Student: What surface does this nanobody cover on its target, the molecular chaperone DnaJ from an unclassified Thalassotalea?

The target sequence, possibly a single domain, is: MNKYRLVLVTFSLFTALSANAKTSIGYDSVESALTALKSKQGAQFSQQGGWTIVAEQEDGDYVLWSFTPTEHDAHPAAVKRKIVEKDKQIHIEMTALCQASKSQCDALIEEFKLLNDKIRQSMSQQ

The starting nanobody is: QVQLQESGGGLVQPGGSLRLSCAASGTALLKYLAGWYRQAPGKERELVASINRYGITKYAESVEGRFTISRDNVKNTLYLQMNSLKPEDTAMYYCRDVLTQSWGQGTQVTVSS

Here is the predicted structure of the unmutated complex.
């Protein structure tokens, strides 16, 4: 009986650290994502500082979309953040689609990473 | 439109107290990381107090022991109880929801004899 051959079924258990970004929002374009959300039941829309913000839920987890305003350097872009709460820890699974230049898109992603880190770091008392 | 609406500011003498309120609507939920900031004339906006999802709070050193942040999740409202007010606390006070990057319009607090 040689069950050990699957012993290295890697977990790759870095779930706590991998919550920052993903490669896909599940749509072909920013425009198609926004269009789909506008027809989605339960999605709540608002505007903040020219950004379009969409709140929804997936499997009981809070999901927040941020769509750039036209004048933003990285426009058009969509950032999807899924908030996963477990054991008094907050993990933010982030994916983005950004249709601007690489440097403009990289700056946008860094901005959201810093924002997410601020929320995560609030769990650490000084 | 997402809105954060502050209230409760005003004119008060040194040593007095005020309670600020911030009501949230729309996608602004005040639940993951929310806080109060203030801006005095000619100065940068600074953090006064914050509260996260689990009630962990943080205070600026200049207000610690005098100010108390709290939240009512049912009313979706953030509070700042300000006691032992000093002239140096004079500023426009702003509510912030960090997750949605939302700011309120502000409420003026003026501490003067």
């Amino acid at each position: 009986m040689n069950k050990y051959r699957l012993v290295l079924v890697t977990f790759s258990l870095f779930t706590a650290l991998s919550a920052n970004a993903k490669t896909s929002i599940g749509y072909d374009s920013v425009e198609s994502a926004l269009t789909a959300l506008k027809s989605k039941q339960g999605a709540q829309f608002s505007q903040q500082g020219g950004w379009t913000i969409v709140a929804e839920q997936e499997d009981g987890d809070y999901v927040l979309w941020s769509f750039t305003p036209t004048e933003h350097d990285a426009h058009p872009a969509a950032v999807k953040r899924k908030i996963v709460e477990k054991d008094k820890q907050i993990h933010i699974e982030m994916t983005a689609l950004c249709q601007a230049s690489k440097s403009q898109c990289d700056a946008l992603i860094e901005e959201f990473k810093l924002l997410n880190d601020k929320i995560r770091q609030s769990m650490s008392q000084q | 439109q997402v809105q954060l609406q502050e209230s409760g500011g005003g004119l008060v003498q040194p040593g007095g107290s005020l309670r600020l309120s911030c009501a949230a609507s729309g996608t602004a939920l005040l639940k993951y990381l929310a806080g109060w900031y203030r801006q005095a004339p000619g100065k940068e906006r600074e953090l006064v107090a914050s509260i996260n999802r689990y009630g962990i709070t943080k205070y600026a050193e200049s207000v610690e022991g005098r100010f108390t942040i709290s939240r009512d999740n049912v009313k979706n409202t953030l509070y700042l109880q300000m006691n032992s007010l000093k002239p140096e606390d004079t500023a426009m006070y702003y509510c912030r929801d960090v997750l949605t990057q939302s700011w309120g319009q502000g409420t003026q607090v003026t501490v003067s004899s």

Tutor: It covers several strands and a neighbouring helical stretch, where hydrophobic side chains lie among polar and charged ones. All structures and binding effects here, however plausible, are computed rather than measured.

Student: Step one is R53Y, in the binder's CDR2. The arginine lies against target E85 and I90, forming a salt bridge with E85. What happens?

Tutor: Predicted binding is improved, and R53Y enters the baseline, the best design so far. Tyrosine keeps both neighbours, hydrogen bonds to E85 and reaches target M123, while binder K31 takes over the salt bridge. The ring probably suits this partly hydrophobic spot.

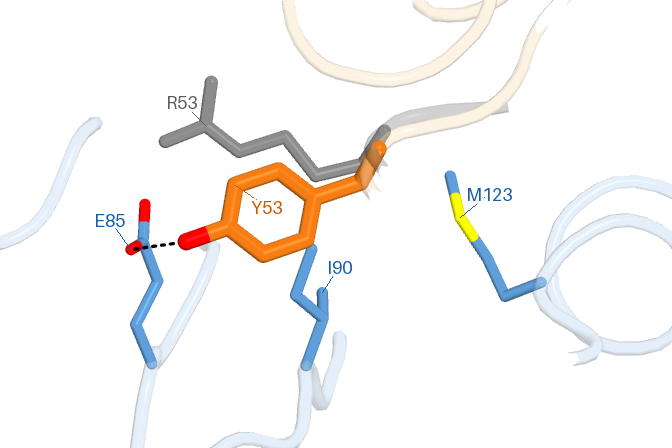
R53Y, with the old side chain in gray, the new one in orange, and target E85, I90 and M123 in blue. The close-ups each come from a single predicted structure, whose polar contacts are dashed; the description keeps to bonds found in a majority of the models.

Student: What about N52Q with T100R? Binder N52 touches target M123 and hydrogen bonds to the backbone of S122 and S124. T100, in CDR3, rests on target I53 and L64.

Tutor: The pair brings a large predicted loss, so the baseline stays. The nanobody cannot be placed reliably, leaving no contacts to interpret. Either longer side chain might crowd its site, but their effects cannot be separated.

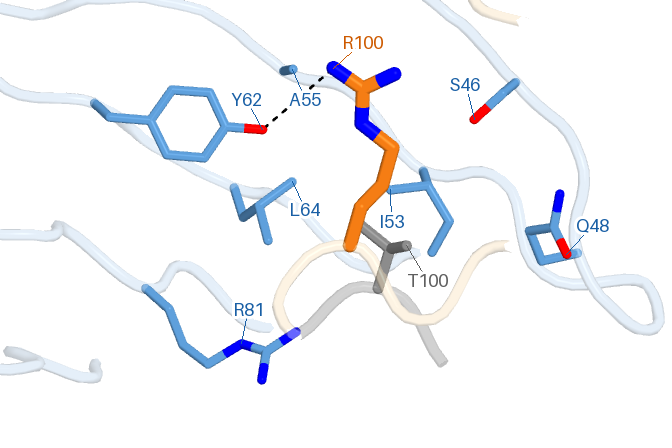
T100R with target S46, Q48, I53, A55, Y62, L64 and R81.

Student: In CDR1, L33 leans on I119 and S122 of the target's helix. How does L33Y fare?

Tutor: It is a poorer predicted binder and is dropped. Tyrosine touches S122 but no longer I119, which suggests that a branched aliphatic side chain fits against this helix better than a broad ring.

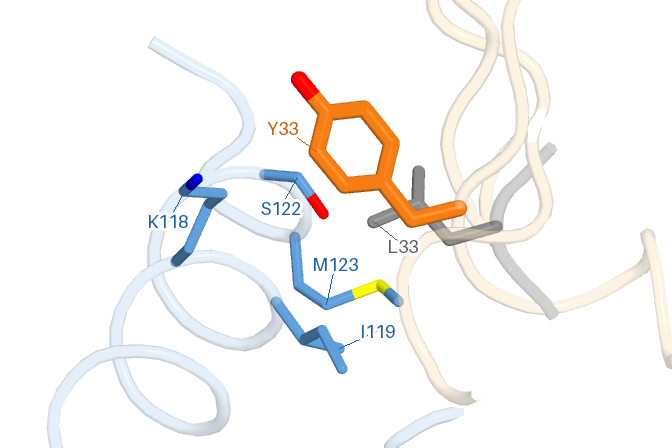
L33Y beside target K118, I119, S122 and M123.

Student: Y54F removes a hydroxyl in CDR2. The tyrosine hydrogen bonds to the backbone of target I90 and contacts M123 and Q125. Does that matter?

Tutor: Predicted binding is reduced, so the baseline holds. Phenylalanine sits against target K88 and M123 without the hydrogen bond. Keeping the bulky ring while removing its polar anchor may be the cost.

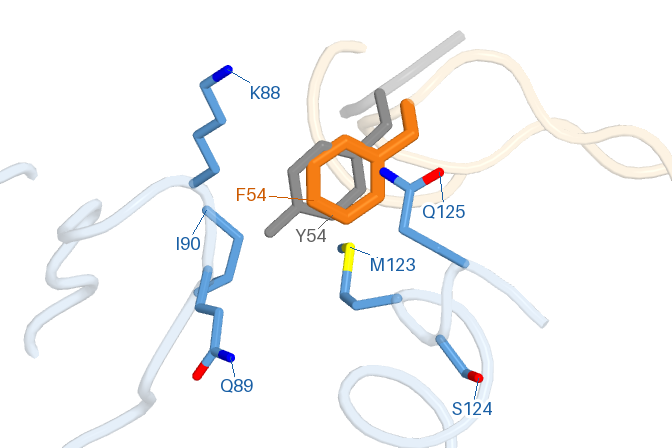
Y54F among target K88, Q89, I90, M123, S124 and Q125.

Student: And V98Y, where the CDR3 valine touches target I119?

Tutor: Predicted binding is essentially unchanged, and valine stays. Tyrosine lies against target K118 instead, perhaps exchanging one contact for another of similar worth.

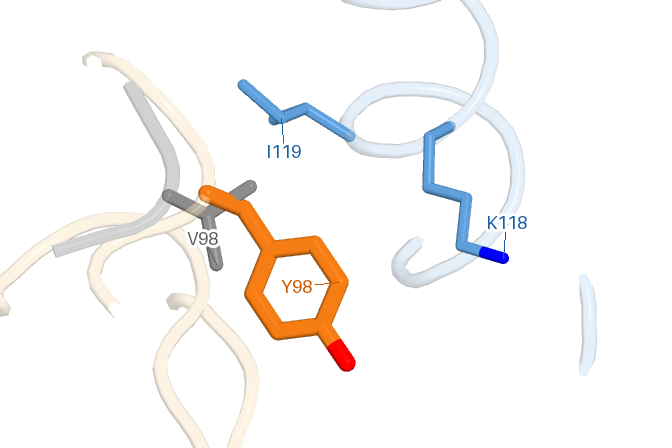
V98Y near target K118 and I119.

Student: The next step combines Y54R and L99Q. Binder Y54 has its bond to target I90, while L99, in CDR3, nestles against target L64, I83 and I119, its backbone hydrogen bonding to R81.

Tutor: This design is expected to be a weaker binder and is set aside. Arginine bonds to the backbone of target K88 and M123. Glutamine retains the leucine's partners except L64. A polar amide may suit that hydrophobic patch poorly, though either substitution could be responsible.

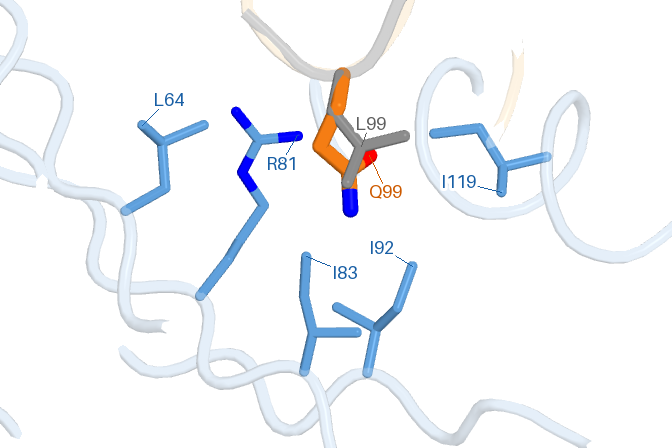
L99Q with target L64, R81, I83, I92 and I119.

Student: What of T27V with L29Q, both in CDR1? T27 contacts target Q44, F45, S46, I53 and A55, with a hydrogen bond to S46. Binder L29 touches target Y62 and L64.

Tutor: There is no clear predicted gain or loss, and neither is kept. Valine gives up F45 and the S46 bond, but its backbone bonds to target Y62. Glutamine holds on to Y62 alone. These changes may offset each other.

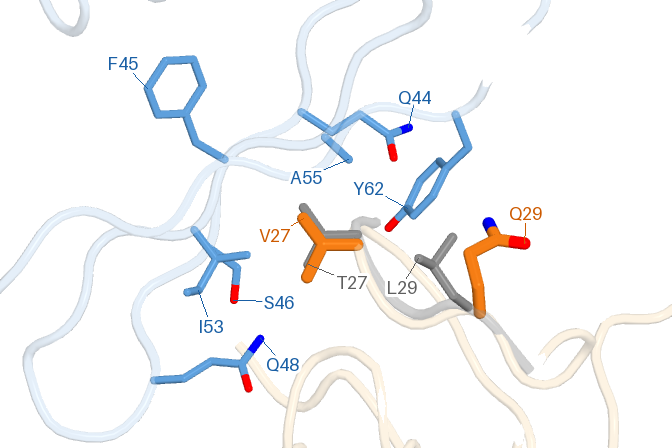
T27V and L29Q with target Q44, F45, S46, Q48, I53, A55 and Y62.

Student: Suppose L33N comes with T100S. The leucine meets target I119 and S122, and the threonine meets target I53 and L64.

Tutor: The result is a predicted loss, leaving the baseline as it is. Asparagine hydrogen bonds to S122, serine touches only L64, and both binder positions 33 and 99 lose target I119. Thinner hydrophobic cover on the helix is a possible cause, but this step isolates neither substitution.

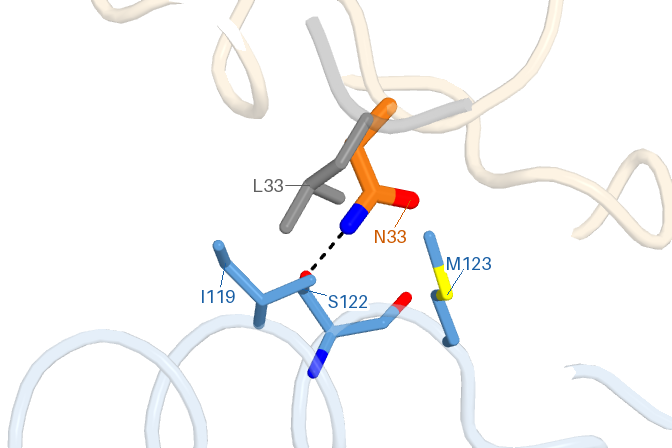
L33N beside target I119, S122 and M123.

Student: How do Y53H and L99F do together? Binder Y53 bonds to target E85 and touches I90 and M123, and binder L99 sits on target L64, I83 and I119.

Tutor: They make a much poorer predicted binder and are discarded. Histidine retains only I90. Phenylalanine keeps the backbone bond to target R81 but trades L64 for target I92. The lost tyrosine contacts, an awkward fit of the larger residue at 99, or both could explain it.

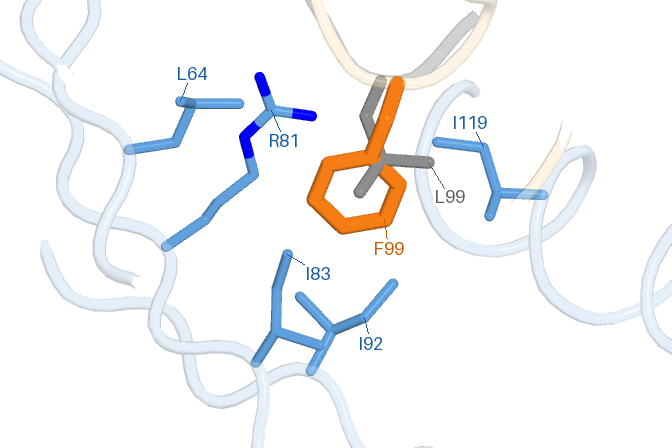
L99F among target L64, R81, I83, I92 and I119.

Student: Y32 in CDR1 lies against target Y62, I83, E85 and I90, and hydrogen bonds to E85. What does Y32R do?

Tutor: Predicted binding is sharply reduced, so tyrosine stays. No dependable arrangement of the complex emerges. Although arginine could in principle pair with E85, it probably cannot replace a ring on this largely hydrophobic surface.

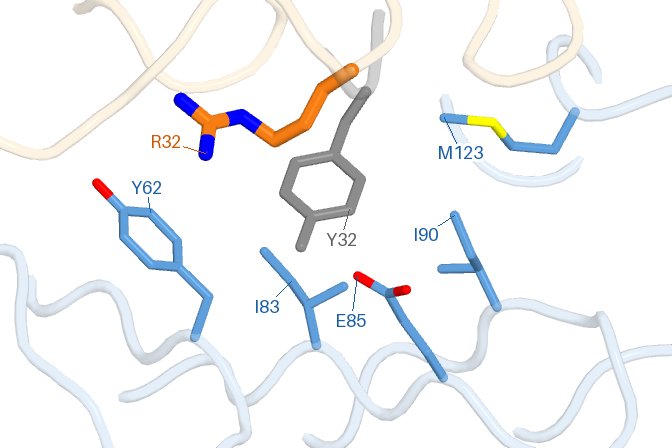
Y32R laid onto the earlier design's pose, with target Y62, I83, E85, I90 and M123.

Student: What about T100S alone, removing a methyl group from the threonine that touches target I53 and L64?

Tutor: That gives a predicted gain, and T100S joins R53Y in the baseline. Serine keeps L64 and loses I53, so the contacts do not explain the improvement. The result does point to L33N as the likely liability in the earlier pair.

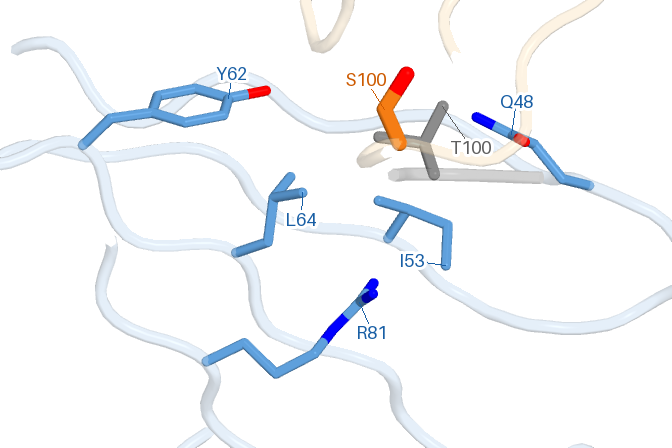
T100S with target Q48, I53, Y62, L64 and R81.

Student: Now take L29P with Y54L. In this baseline, L29 touches target Y62, and binder Y54 contacts target Q89, M123 and Q125 while bonding to the I90 backbone.

Tutor: The design is expected to be a stronger binder, and both substitutions are carried forward. Proline stays on Y62, and leucine rests on target K88. Binder Q3, in the framework, gains hydrogen bonds to target S46 and Q48, and the backbone of binder G26 gains one to target Q44, though binder Y32 loses its bond to target E85. Proline restricts the backbone and may settle CDR1 into a useful shape, but this step alone cannot divide the credit.

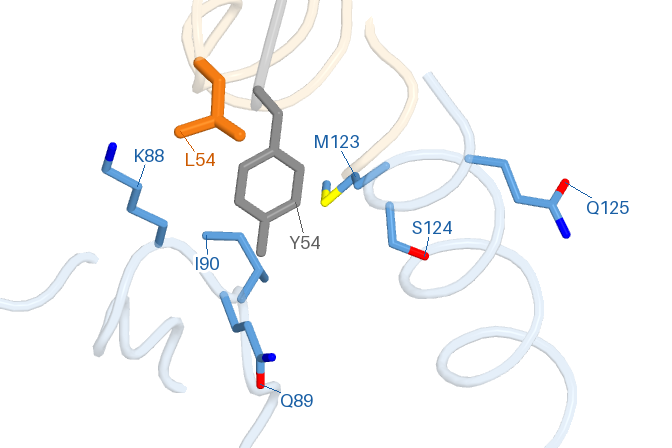
Y54L among target K88, Q89, I90, M123, S124 and Q125.

Student: Binder L99 now contacts target Y62, L64 and I83. What follows from L99D?

Tutor: A large predicted loss follows, and leucine is retained. The nanobody adopts a different pose, with aspartate forming a salt bridge to target K118. Burying a charge in the hydrophobic patch is probably too costly, and a new salt bridge need not mean a better interface.

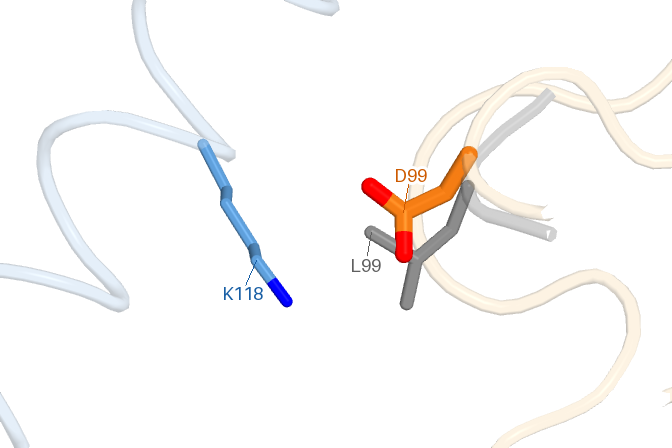
L99D with target K118, the old binder laid onto the new pose.

Student: P29L restores the original leucine where proline touches target Y62. How does it compare?

Tutor: It is a far poorer predicted binder, so proline remains. Leucine still touches Y62, but binder Q3 and G26 lose their bonds to target S46, Q48 and Q44. This isolates proline's contribution in this background, which seems to lie in positioning other residues. It does not establish that Y54L helps.

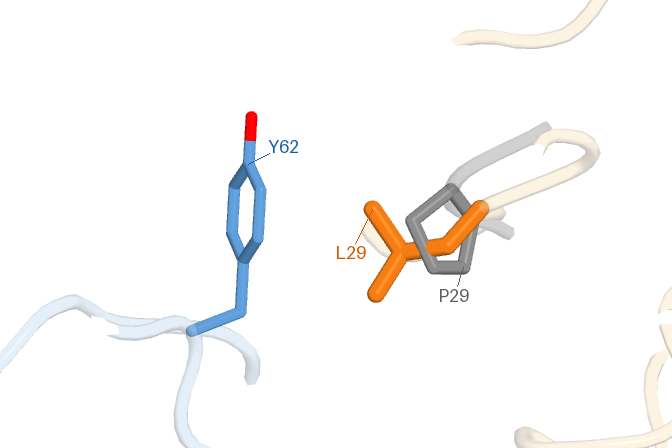
P29L beside target Y62.

Student: And T27S? The threonine hydrogen bonds to target S46 and fits against F45, S46, I53 and V54.

Tutor: Predicted binding is greatly reduced, and the baseline stands. Serine preserves the hydrogen bond but loses the packing, and binder Q3 loses its bond to target Q48. Threonine's methyl group apparently matters here, whereas removing it at binder position 100 is favorable.

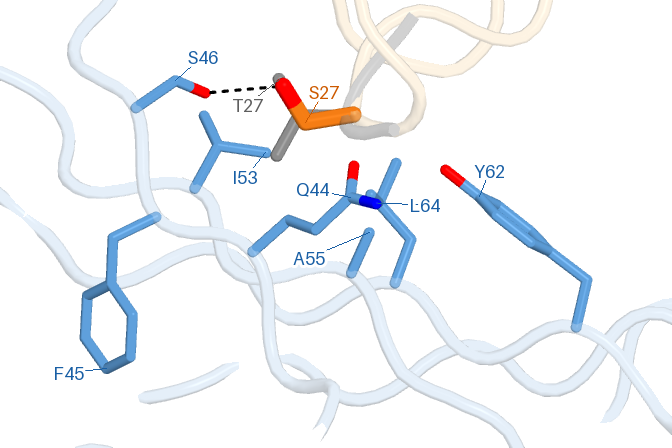
T27S with target Q44, F45, S46, I53, A55, Y62 and L64.

Student: What if G26T accompanies T27D? The CDR1 glycine bonds through its backbone to target Q44 and Y62, and the threonine has the same packing and S46 bond.

Tutor: This is expected to be a weaker binder, so neither is adopted. The new threonine bonds to both of glycine's partners, while aspartate bonds to S46 without the packing. That resembles the serine case and may explain the loss, although replacing a flexible glycine could also contribute.

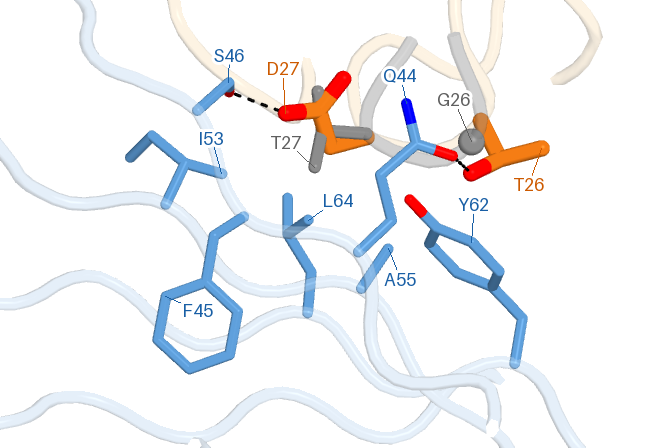
G26T and T27D with target Q44, F45, S46, I53, A55, Y62 and L64.

Student: Which design is best overall?

Tutor: The one carrying L29P, R53Y, Y54L and T100S. It is a much better predicted binder than the start, with a confidently modelled interface.

Its sequence is: QVQLQESGGGLVQPGGSLRLSCAASGTAPLKYLAGWYRQAPGKERELVASINYLGITKYAESVEGRFTISRDNVKNTLYLQMNSLKPEDTAMYYCRDVLSQSWGQGTQVTVSS

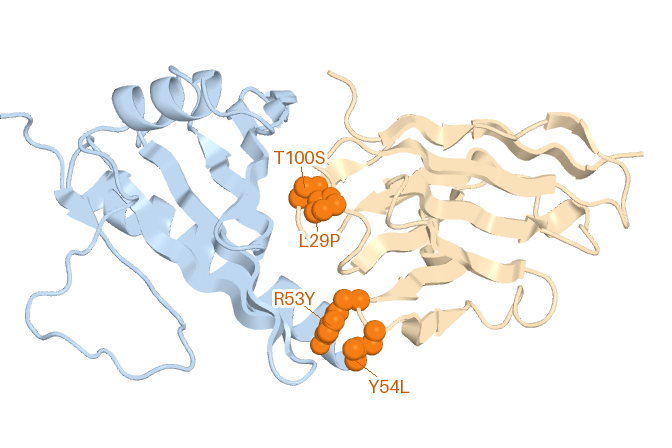
The whole final complex, with the target pale blue, the binder pale orange and the side chains that differ from the start as orange spheres.

Student: So what does this target want from a binder?

Tutor: The predictions favor hydrophobic cover over the target's strands, with binder Y32 and L99 sharing the patch formed by target Y62, L64, I83 and I90. At binder position 27 they favor threonine, which both bonds to target S46 and fills the space beside I53. Valine, similarly branched, is tolerated alongside L29Q. Proline is preferred at 29, probably because it helps binder Q3 and G26 hydrogen bond to the target.

Elsewhere on the binder, they favor tyrosine at 53 against target I90, leucine at 33 against the helix, and a small serine at 100. Position 98 accepts valine or tyrosine. At 54, tyrosine beats phenylalanine, and leucine is supported only in company with P29.

They argue against arginine at 32, aspartate at 99, a bulky ring or probably a polar amide at 33, and any side chain at 27 that keeps the hydrogen bond but gives up the packing.